Side-chain changes in a nanobody against a CPCC domain protein

The target is a cysteine-rich CPCC domain-containing protein from Actinomycetes.

Target sequence: MDTRRPCPCCGHLVFDIEDGWPGSFAICPICFWEDDPQQFRWPFMPRGANRVSLVEAQKNFQAFGACDQQGRRFTRPPAGDEPLDPDWRPIDPAEDFFEDWRSGSHRPWPVTPSVICWWLPGEPLRSRSRRCRTWW

Starting nanobody, numbered sequentially along the chain: QVQLQESGGGLVQPGGSLRLSCAASGSTISRKHLGWYRQAPGKQREPVAISAYNGITLYAEPVKGRFTISRDNAQNKVYLQMNSLKPEDTAVYYCWLKEPGSPYESWGQGTQVTVSS

Backbone model:
């Protein structure tokens, strides 16, 4: 059984569902992203465990191979057992919808985080832009 | 408040070894990210080795195979075993602690390592 799960920043299978992914607080060995459940729930939030937002970290990884500039010195290529998850993709801000983290009412923390991933097929009749919003 | 105190630095010849130690107080280390950074004169502080709280260790490319980070949760200490030292390893070495899920980091005062014949 493969229990590996993708890093939210780089998509490589480096985290483990049994360690509490998503939101395990582990550090990705490829891109240096810390798996922060708040920055997963609110991908535009610029400060949490990581100095940059998840969306910014994804762009940084595509541009220079790390979640941020500090991480560049510490990253490494994926190992042979760390492939890119073929179903994972970066966030598309035009198509994926997330809560606004800055103000307003806060929704309860979800109890089943393994079903709240933007890259997986959403519910058929709901907009894909709403699937992460209803889980937090 | 977490306090970090390094020891074990010094002058060593190329090819030699040193073991750095960092004693933590004010918190346990058993659920923390721990690490070592270094800063050479005129350069930015750079990561050397990280022991993530989940057991993953990370090493900067120049030190892979030569340095080993370890922790002793019972004694509340983190170590850096440095073997096959080169002049390029000359730097002030800093102990680093980060709470998982938090932006807050704690730093030690640093210990000087000088590799020179």
């Amino acid at each position: 059984m493969d229990t590996r799960r993708p890093c939210p920043c780089c998509g490589h299978l480096v985290f483990d569902i049994e360690d509490g992914w998503p939101g395990s607080f582990a550090i990705c060995p490829i891109c240096f992203w810390e798996d922060d459940p708040q920055q997963f729930r609110w991908p535009f939030m610029p400060r949490g465990a990581n100095r940059v937002s998840l969306v910014e970290a994804q762009k940084n990884f595509q541009a220079f191979g790390a979640c941020d500039q500090q991480g560049r010195r510490f990253t490494r290529p994926p190992a042979g057992d760390e492939p890119l998850d073929p179903d994972w993709r970066p966030i598309d801000p035009a198509e994926d919808f997330f809560e606004d983290w800055r103000s307003g009412s806060h929704r309860p923390w979800p109890v089943t985080p393994s079903v709240i991933c933007w890259w997986l097929p959403g519910e058929p009749l709901r907009s894909r832009s709403r699937r992460c919003r209803t889980w937090w | 408040q977490v306090q970090l105190q390094e020891s074990g630095g010094g002058l060593v010849q190329p090819g030699g070894s040193l073991r750095l130690s960092c004693a933590a107080s004010g918190s346990t280390i058993s659920r923390k990210h721990l690490g070592w950074y270094r800063q050479a004169p005129g350069k930015q502080r750079e990561p050397v080795a990280i022991s993530a709280y989940n057991g993953i260790t990370l090493y900067a490319e120049p030190v892979k195979g030569r340095f080993t980070i370890s922790r002793d949760n019972a004694q509340n200490k983190v170590y850096l075993q440095m073997n096959s030292l080169k002049p390029e390893d000359t730097a002030v070495y800093y102990c680093w602690l980060k709470e998982p899920g938090s932006p807050y980091e704690s730093w030690g005062q640093g210990t000087q390592v000088t590799v020179s014949s």

All structures and binding outcomes here are computed predictions, with no affinity measurement behind them.

What does P100R/S102E do in CDR3?

Result: Predicted affinity is about the same, so the baseline stays. Arg100 rests against target Phe25 as proline did, and Glu102, like serine, only grazes target Gly48 and Ala49. Target Arg51 loses its salt bridge with binder Glu105 but gains a hydrogen bond to the backbone of binder Pro103.

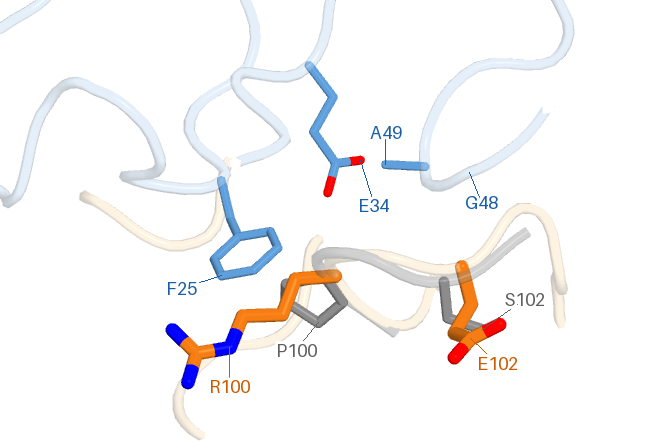
P100R/S102E near target Phe25, Glu34, Gly48 and Ala49, with old side chains gray, new ones orange and target residues blue. Here and below, any dashes link polar atoms that lie close in one sampled model; the description keeps to bonds found in a majority of the models.

How does Y53F/L58Y/G101Q, spanning CDR2 and CDR3, compare?

Result: This variant is expected to be a weaker binder and is dropped. Its placement is uncertain, so only the baseline offers clues. There, binder Tyr53 hydrogen-bonds to the backbone of target Ser24, and phenylalanine lacks its hydroxyl. Binder Leu58 lies against target Ile27, Pro29, Phe32 and Phe74, where tyrosine may be too bulky.

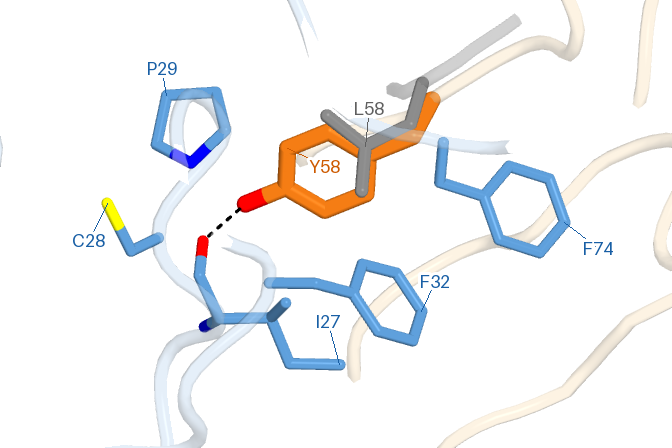
L58Y beside target Ile27, Pro29, Phe32 and Phe74.

What about the aromatic changes N54W/L58Y/E105Y?

Result: They are expected to reduce affinity greatly and are not kept. No reliable binding mode emerges. Tryptophan might crowd target Ala26, which binder Asn54 touches, and Tyr105 cannot reproduce glutamate's salt bridge with target Arg51.

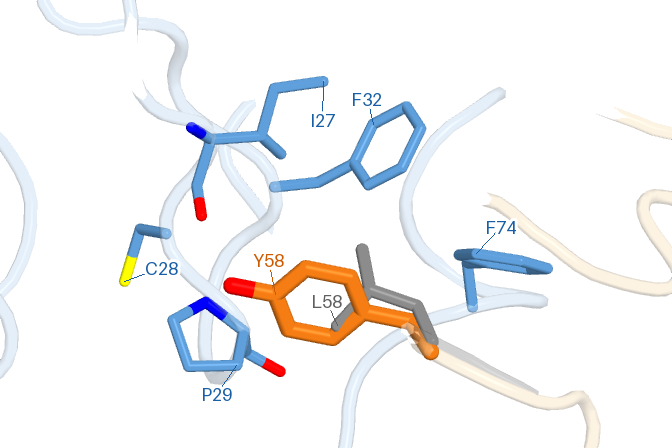
L58Y overlaid on the baseline pose, near target Ile27, Pro29, Phe32 and Phe74.

What happens with A52Q in CDR2?

Result: The change is expected to enhance affinity, and the variant becomes the baseline. Alanine hardly reaches target Ile27, whereas glutamine lies against target Ala26 and Ile27 and hydrogen-bonds to the Ile27 backbone. A longer side chain with an amide tip seems well suited to this target strand, even though binder Leu58 loses contact with target Phe32.

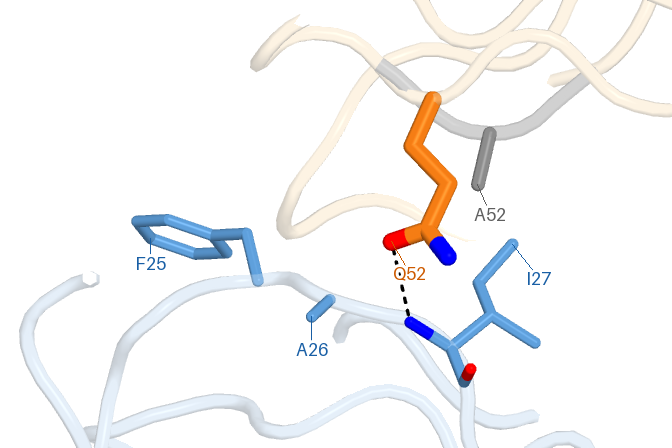
A52Q alongside target Phe25, Ala26 and Ile27.

How does CDR2 respond to I50E/Q52S/L58I?

Result: A much weaker binder is expected, and the baseline stands. The complex cannot be modelled with confidence. Glu50 would put a charge where isoleucine meets the ring of target Phe32, and Ser52 is probably too short for glutamine's hydrogen bond. Ile58 also reshapes the side chain touching target Pro29.

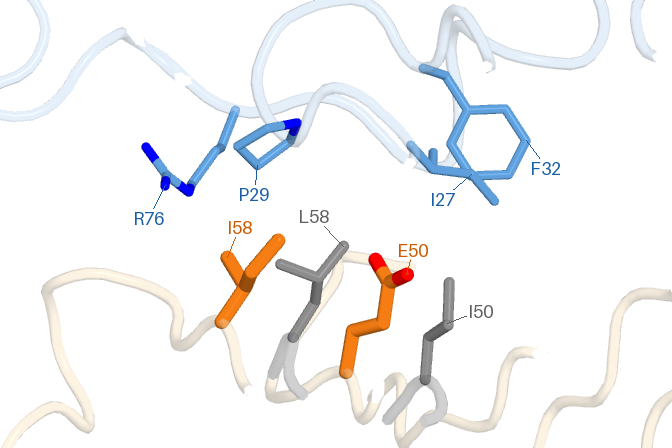
L58I and I50E near target Ile27, Pro29, Phe32 and Arg76.

What comes of I56A/Y59S in CDR2 together with P103M in CDR3?

Result: The variant is superior by the score, and all three changes enter the baseline. Ile56 only brushed target Asp19, and neither Ala56 nor either residue at binder position 59 makes a lasting contact. Pro103 had a backbone hydrogen bond to target Arg51. Met103 instead nestles against target Arg47 and Arg51 and forms a main-chain hydrogen bond with target Gly48. Methionine can plausibly lie along the arginines' hydrocarbon stems, though its contribution is not isolated.

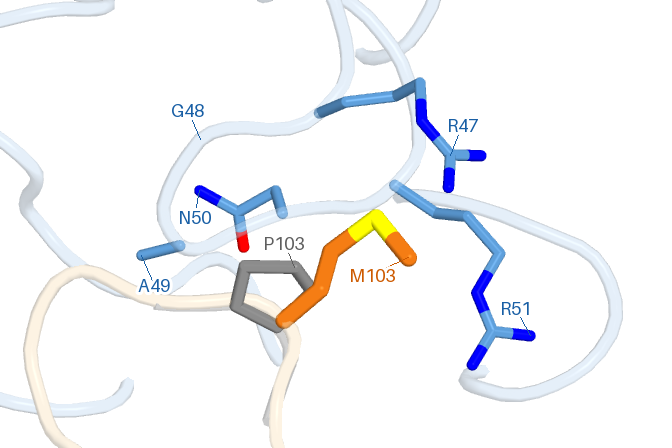
P103M beside the target loop from Arg47 to Arg51.

What is the effect of H33S in CDR1 with G101N in CDR3?

Result: Affinity is expected to fall sharply, so both are discarded. The model finds no dependable pose. Binder His33 hydrogen-bonds to target Glu34 and the Phe25 backbone while touching Ile27, a reach serine probably lacks. The backbone of binder Gly101 also bonds to target Glu34, and a side chain may disturb it.

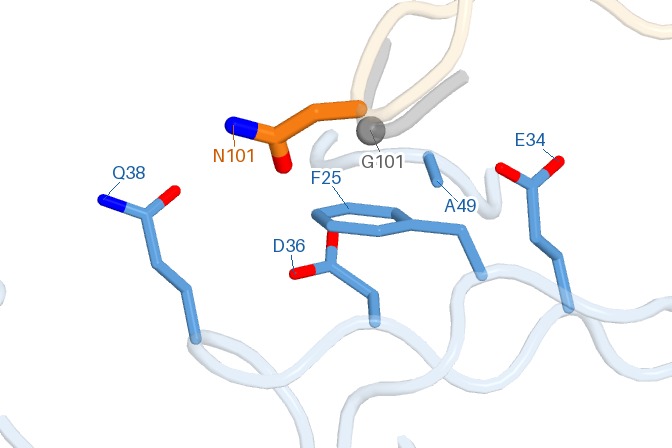
G101N near target Phe25, Glu34, Asp36 and Ala49.

Where does I50F/P100R leave the design?

Result: It is far inferior by the score, and the baseline holds. Binder position 50 still meets target Phe32 and position 100 still meets target Phe25, so the contacts do not explain the loss. P100R appeared earlier in a neutral variant, which casts suspicion on the larger Phe50 without proving it responsible.

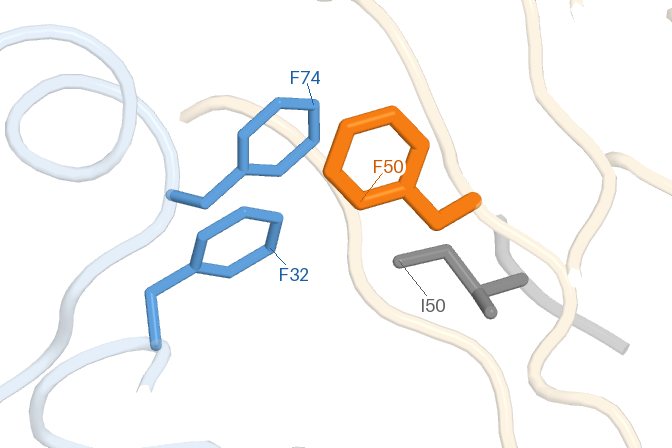
I50F next to target Phe32 and Phe74.

What does Q52V do on its own?

Result: It is expected to reduce affinity, so glutamine stays. Valine touches target Ala26, but its side chain cannot hydrogen-bond to the backbone of target Ile27. The main-chain bond between binder Met103 and target Gly48 also disappears. Together with the alanine comparison, this suggests that position 52 benefits from a polar tip as well as packing.

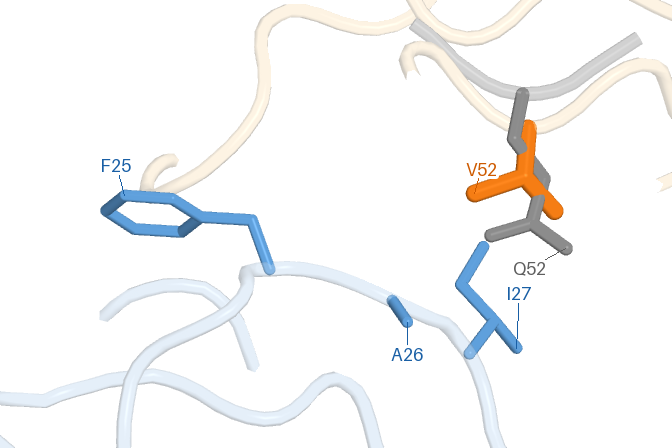
Q52V alongside target Phe25, Ala26 and Ile27.

How does H33R/K98R/P100S fare?

Result: The variant is expected to be a far weaker binder and is set aside. Its orientation on the target is unresolved. In the baseline, Lys98 of CDR3 forms a salt bridge with target Glu34 and a hydrogen bond to the Ala49 backbone. Arginine keeps the charge, but arginines at both 33 and 98 may not fit around that glutamate. Ser100 also offers target Phe25 less nonpolar surface than proline.

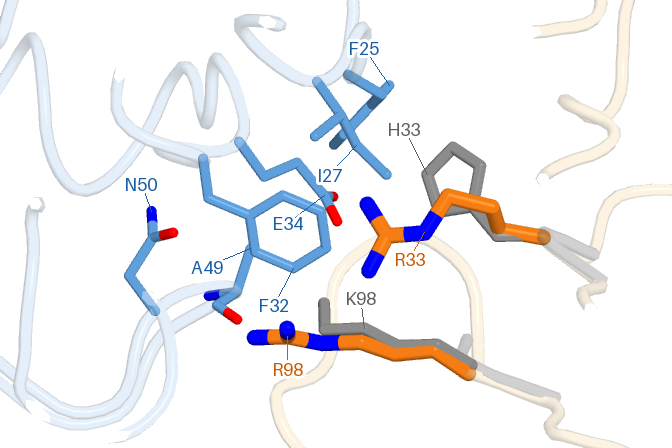
H33R/K98R superimposed on the baseline pose, near target Phe25, Ile27, Glu34 and Ala49.

What follows from L58P in CDR2 with E105M in CDR3?

Result: A stronger binder is expected, and this pair joins the baseline. Pro58 keeps leucine's contact with target Pro29. Glu105 had no stable partner in the previous baseline, whereas Met105 settles against target Phe32 and Phe74, rings that should suit a flexible nonpolar side chain.

The pose also shifts. Binder Ile50 moves from target Phe32 to Ile27, binder Arg45 and Gln52 gain packing against target Arg73 and Ala26 respectively, and binder His33 loses its hydrogen bond to target Glu34. Neither change can be credited alone.

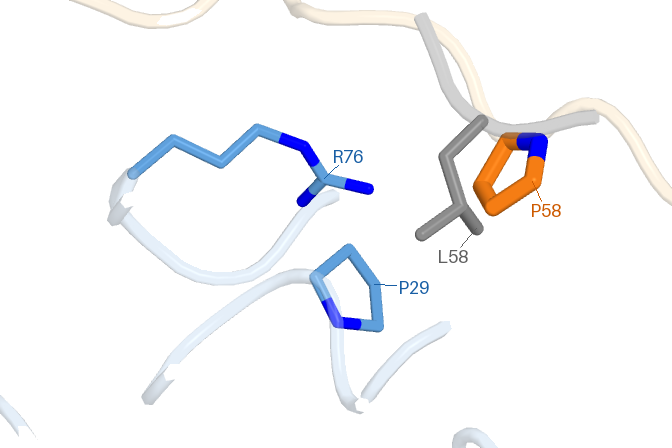
L58P near target Pro29 and Arg76, with the previous binder laid onto the new pose.

What does H33R/P100S/G101N bring?

Result: It is much inferior by the score and is not adopted. No trustworthy complex is obtained. Binder His33 and Pro100 both engage target Phe25 in the baseline, while the Gly101 backbone hydrogen-bonds to target Glu34 and Ala49. Altering all three may unsettle this cluster.

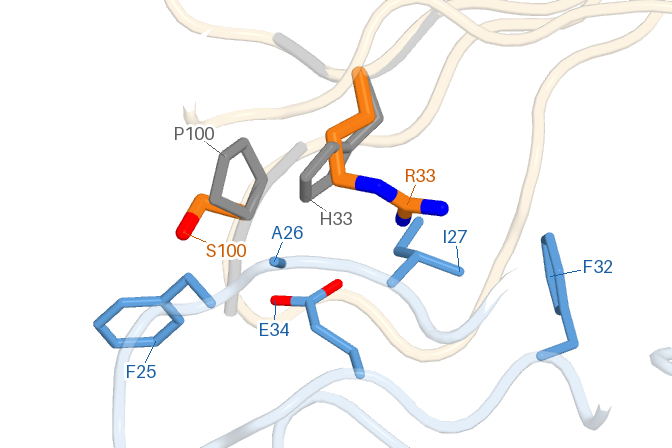
H33R/P100S overlaid on the baseline pose, near target Phe25, Ala26, Ile27 and Glu34.

How does CDR3 take W96P/G101S/M103L?

Result: These changes are expected to reduce affinity severely, leaving the baseline as it is. The docking is too uncertain to read. Binder Trp96 covers target Ile27, Phe32 and Phe74, a hydrophobic patch that proline is probably too small to span. Ser101 may disturb glycine's backbone bonds, and branched leucine may follow target Arg47, Asn50 and Arg51 less well than methionine.

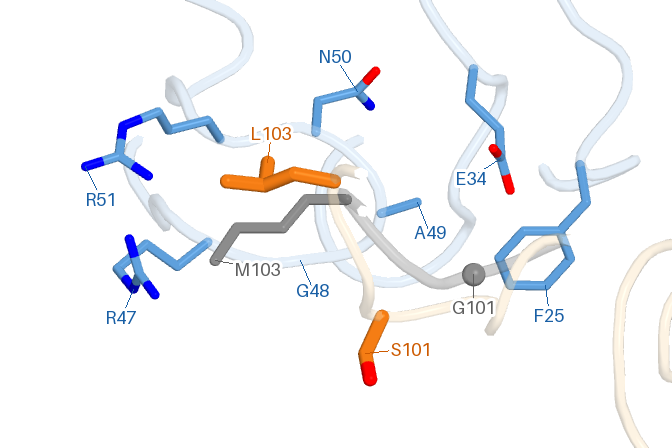
M103L and G101S near target Glu34 and the loop from Arg47 to Arg51.

What about Y53L with the charge reversal K98E?

Result: The pair is expected to make a much weaker binder and is rejected. With no convincing pose, the cause is an inference. Glu98 would face target Glu34 with a like charge in place of a salt bridge. Leu53 gives up both the ring against target Phe25 and the hydroxyl that can bond to the Ser24 backbone.

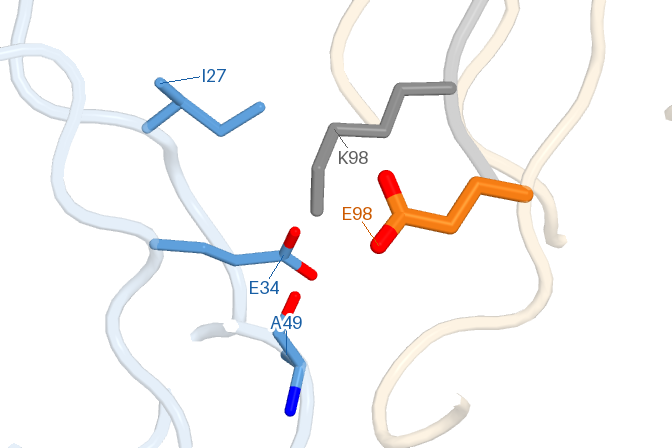
K98E near target Ile27, Glu34 and Ala49.

What happens when I50E/S59E adds two acids to CDR2?

Result: By the score this variant is far inferior, so the baseline remains. Binder position 50 loses its packing against target Ile27 and merely skims Phe32. Glu59 scarcely reaches target Arg76, to which the Ser59 backbone was hydrogen-bonded. Neither acid gains a salt bridge, and a charge probably sits poorly in the nonpolar surroundings of position 50.

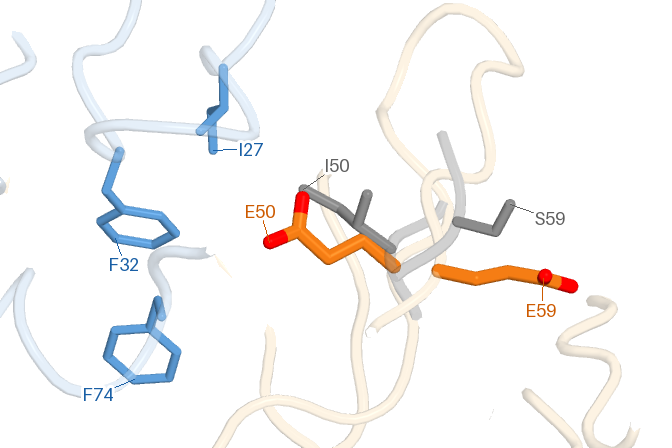
S59E and I50E, with target Ile27, Phe32 and Phe74.

How does Y53S/P58Y/W96P compare?

Result: A large drop in affinity is expected, and the changes are not kept. Ser53 loses the hydrogen bond to target Ser24 and only grazes Phe25. Tyr58 still meets target Pro29, but Pro96 holds none of tryptophan's contacts. Binder Ile50 and Arg45 also lose touch with target Ile27 and Arg73. Removing two large aromatic side chains likely leaves too little packing.

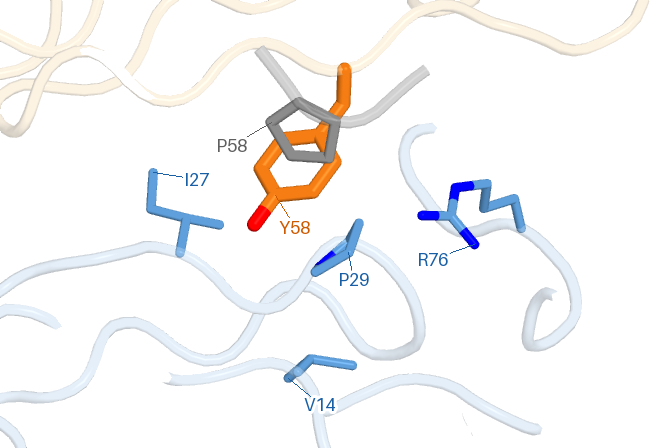
P58Y near target Val14, Ile27, Pro29 and Arg76.

The best design overall carries A52Q/I56A/L58P/Y59S/P103M/E105M. It is expected to be a far stronger binder than the starting nanobody, and its interface is modelled with confidence.

Final sequence: QVQLQESGGGLVQPGGSLRLSCAASGSTISRKHLGWYRQAPGKQREPVAISQYNGATPSAEPVKGRFTISRDNAQNKVYLQMNSLKPEDTAVYYCWLKEPGSMYMSWGQGTQVTVSS

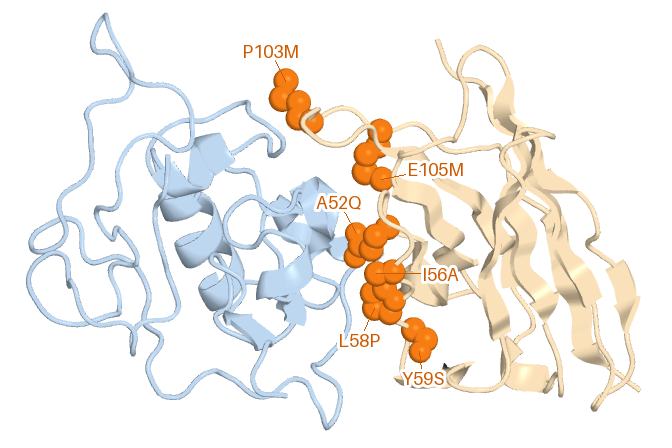
The final complex, with the target pale blue, the binder pale orange and side chains that differ from the start as orange spheres.

The predictions favor nonpolar cover for target Ile27, Phe32 and Phe74, supplied by binder Trp96, Ile50 and Met105, with framework Tyr37 and Pro47 also against Phe74 and Pro58 against neighboring Pro29. Along target residues 24 to 27, they favor side chains that both pack and hydrogen-bond to the backbone: binder His33, Tyr53 and Gln52, the last having the only support from single changes. They also favor positively charged Lys98 opposite target Glu34, Gly101 bonding through its backbone, and flexible Met103 along the target's Arg47 to Arg51 loop.

The predictions disfavor variants with an acid at binder position 50 or 98, phenylalanine at 50, tyrosine at 58, any tested side chain at 101, or a replacement for His33, Tyr53 or Trp96. Those changes always came in combinations, so their individual costs remain uncertain.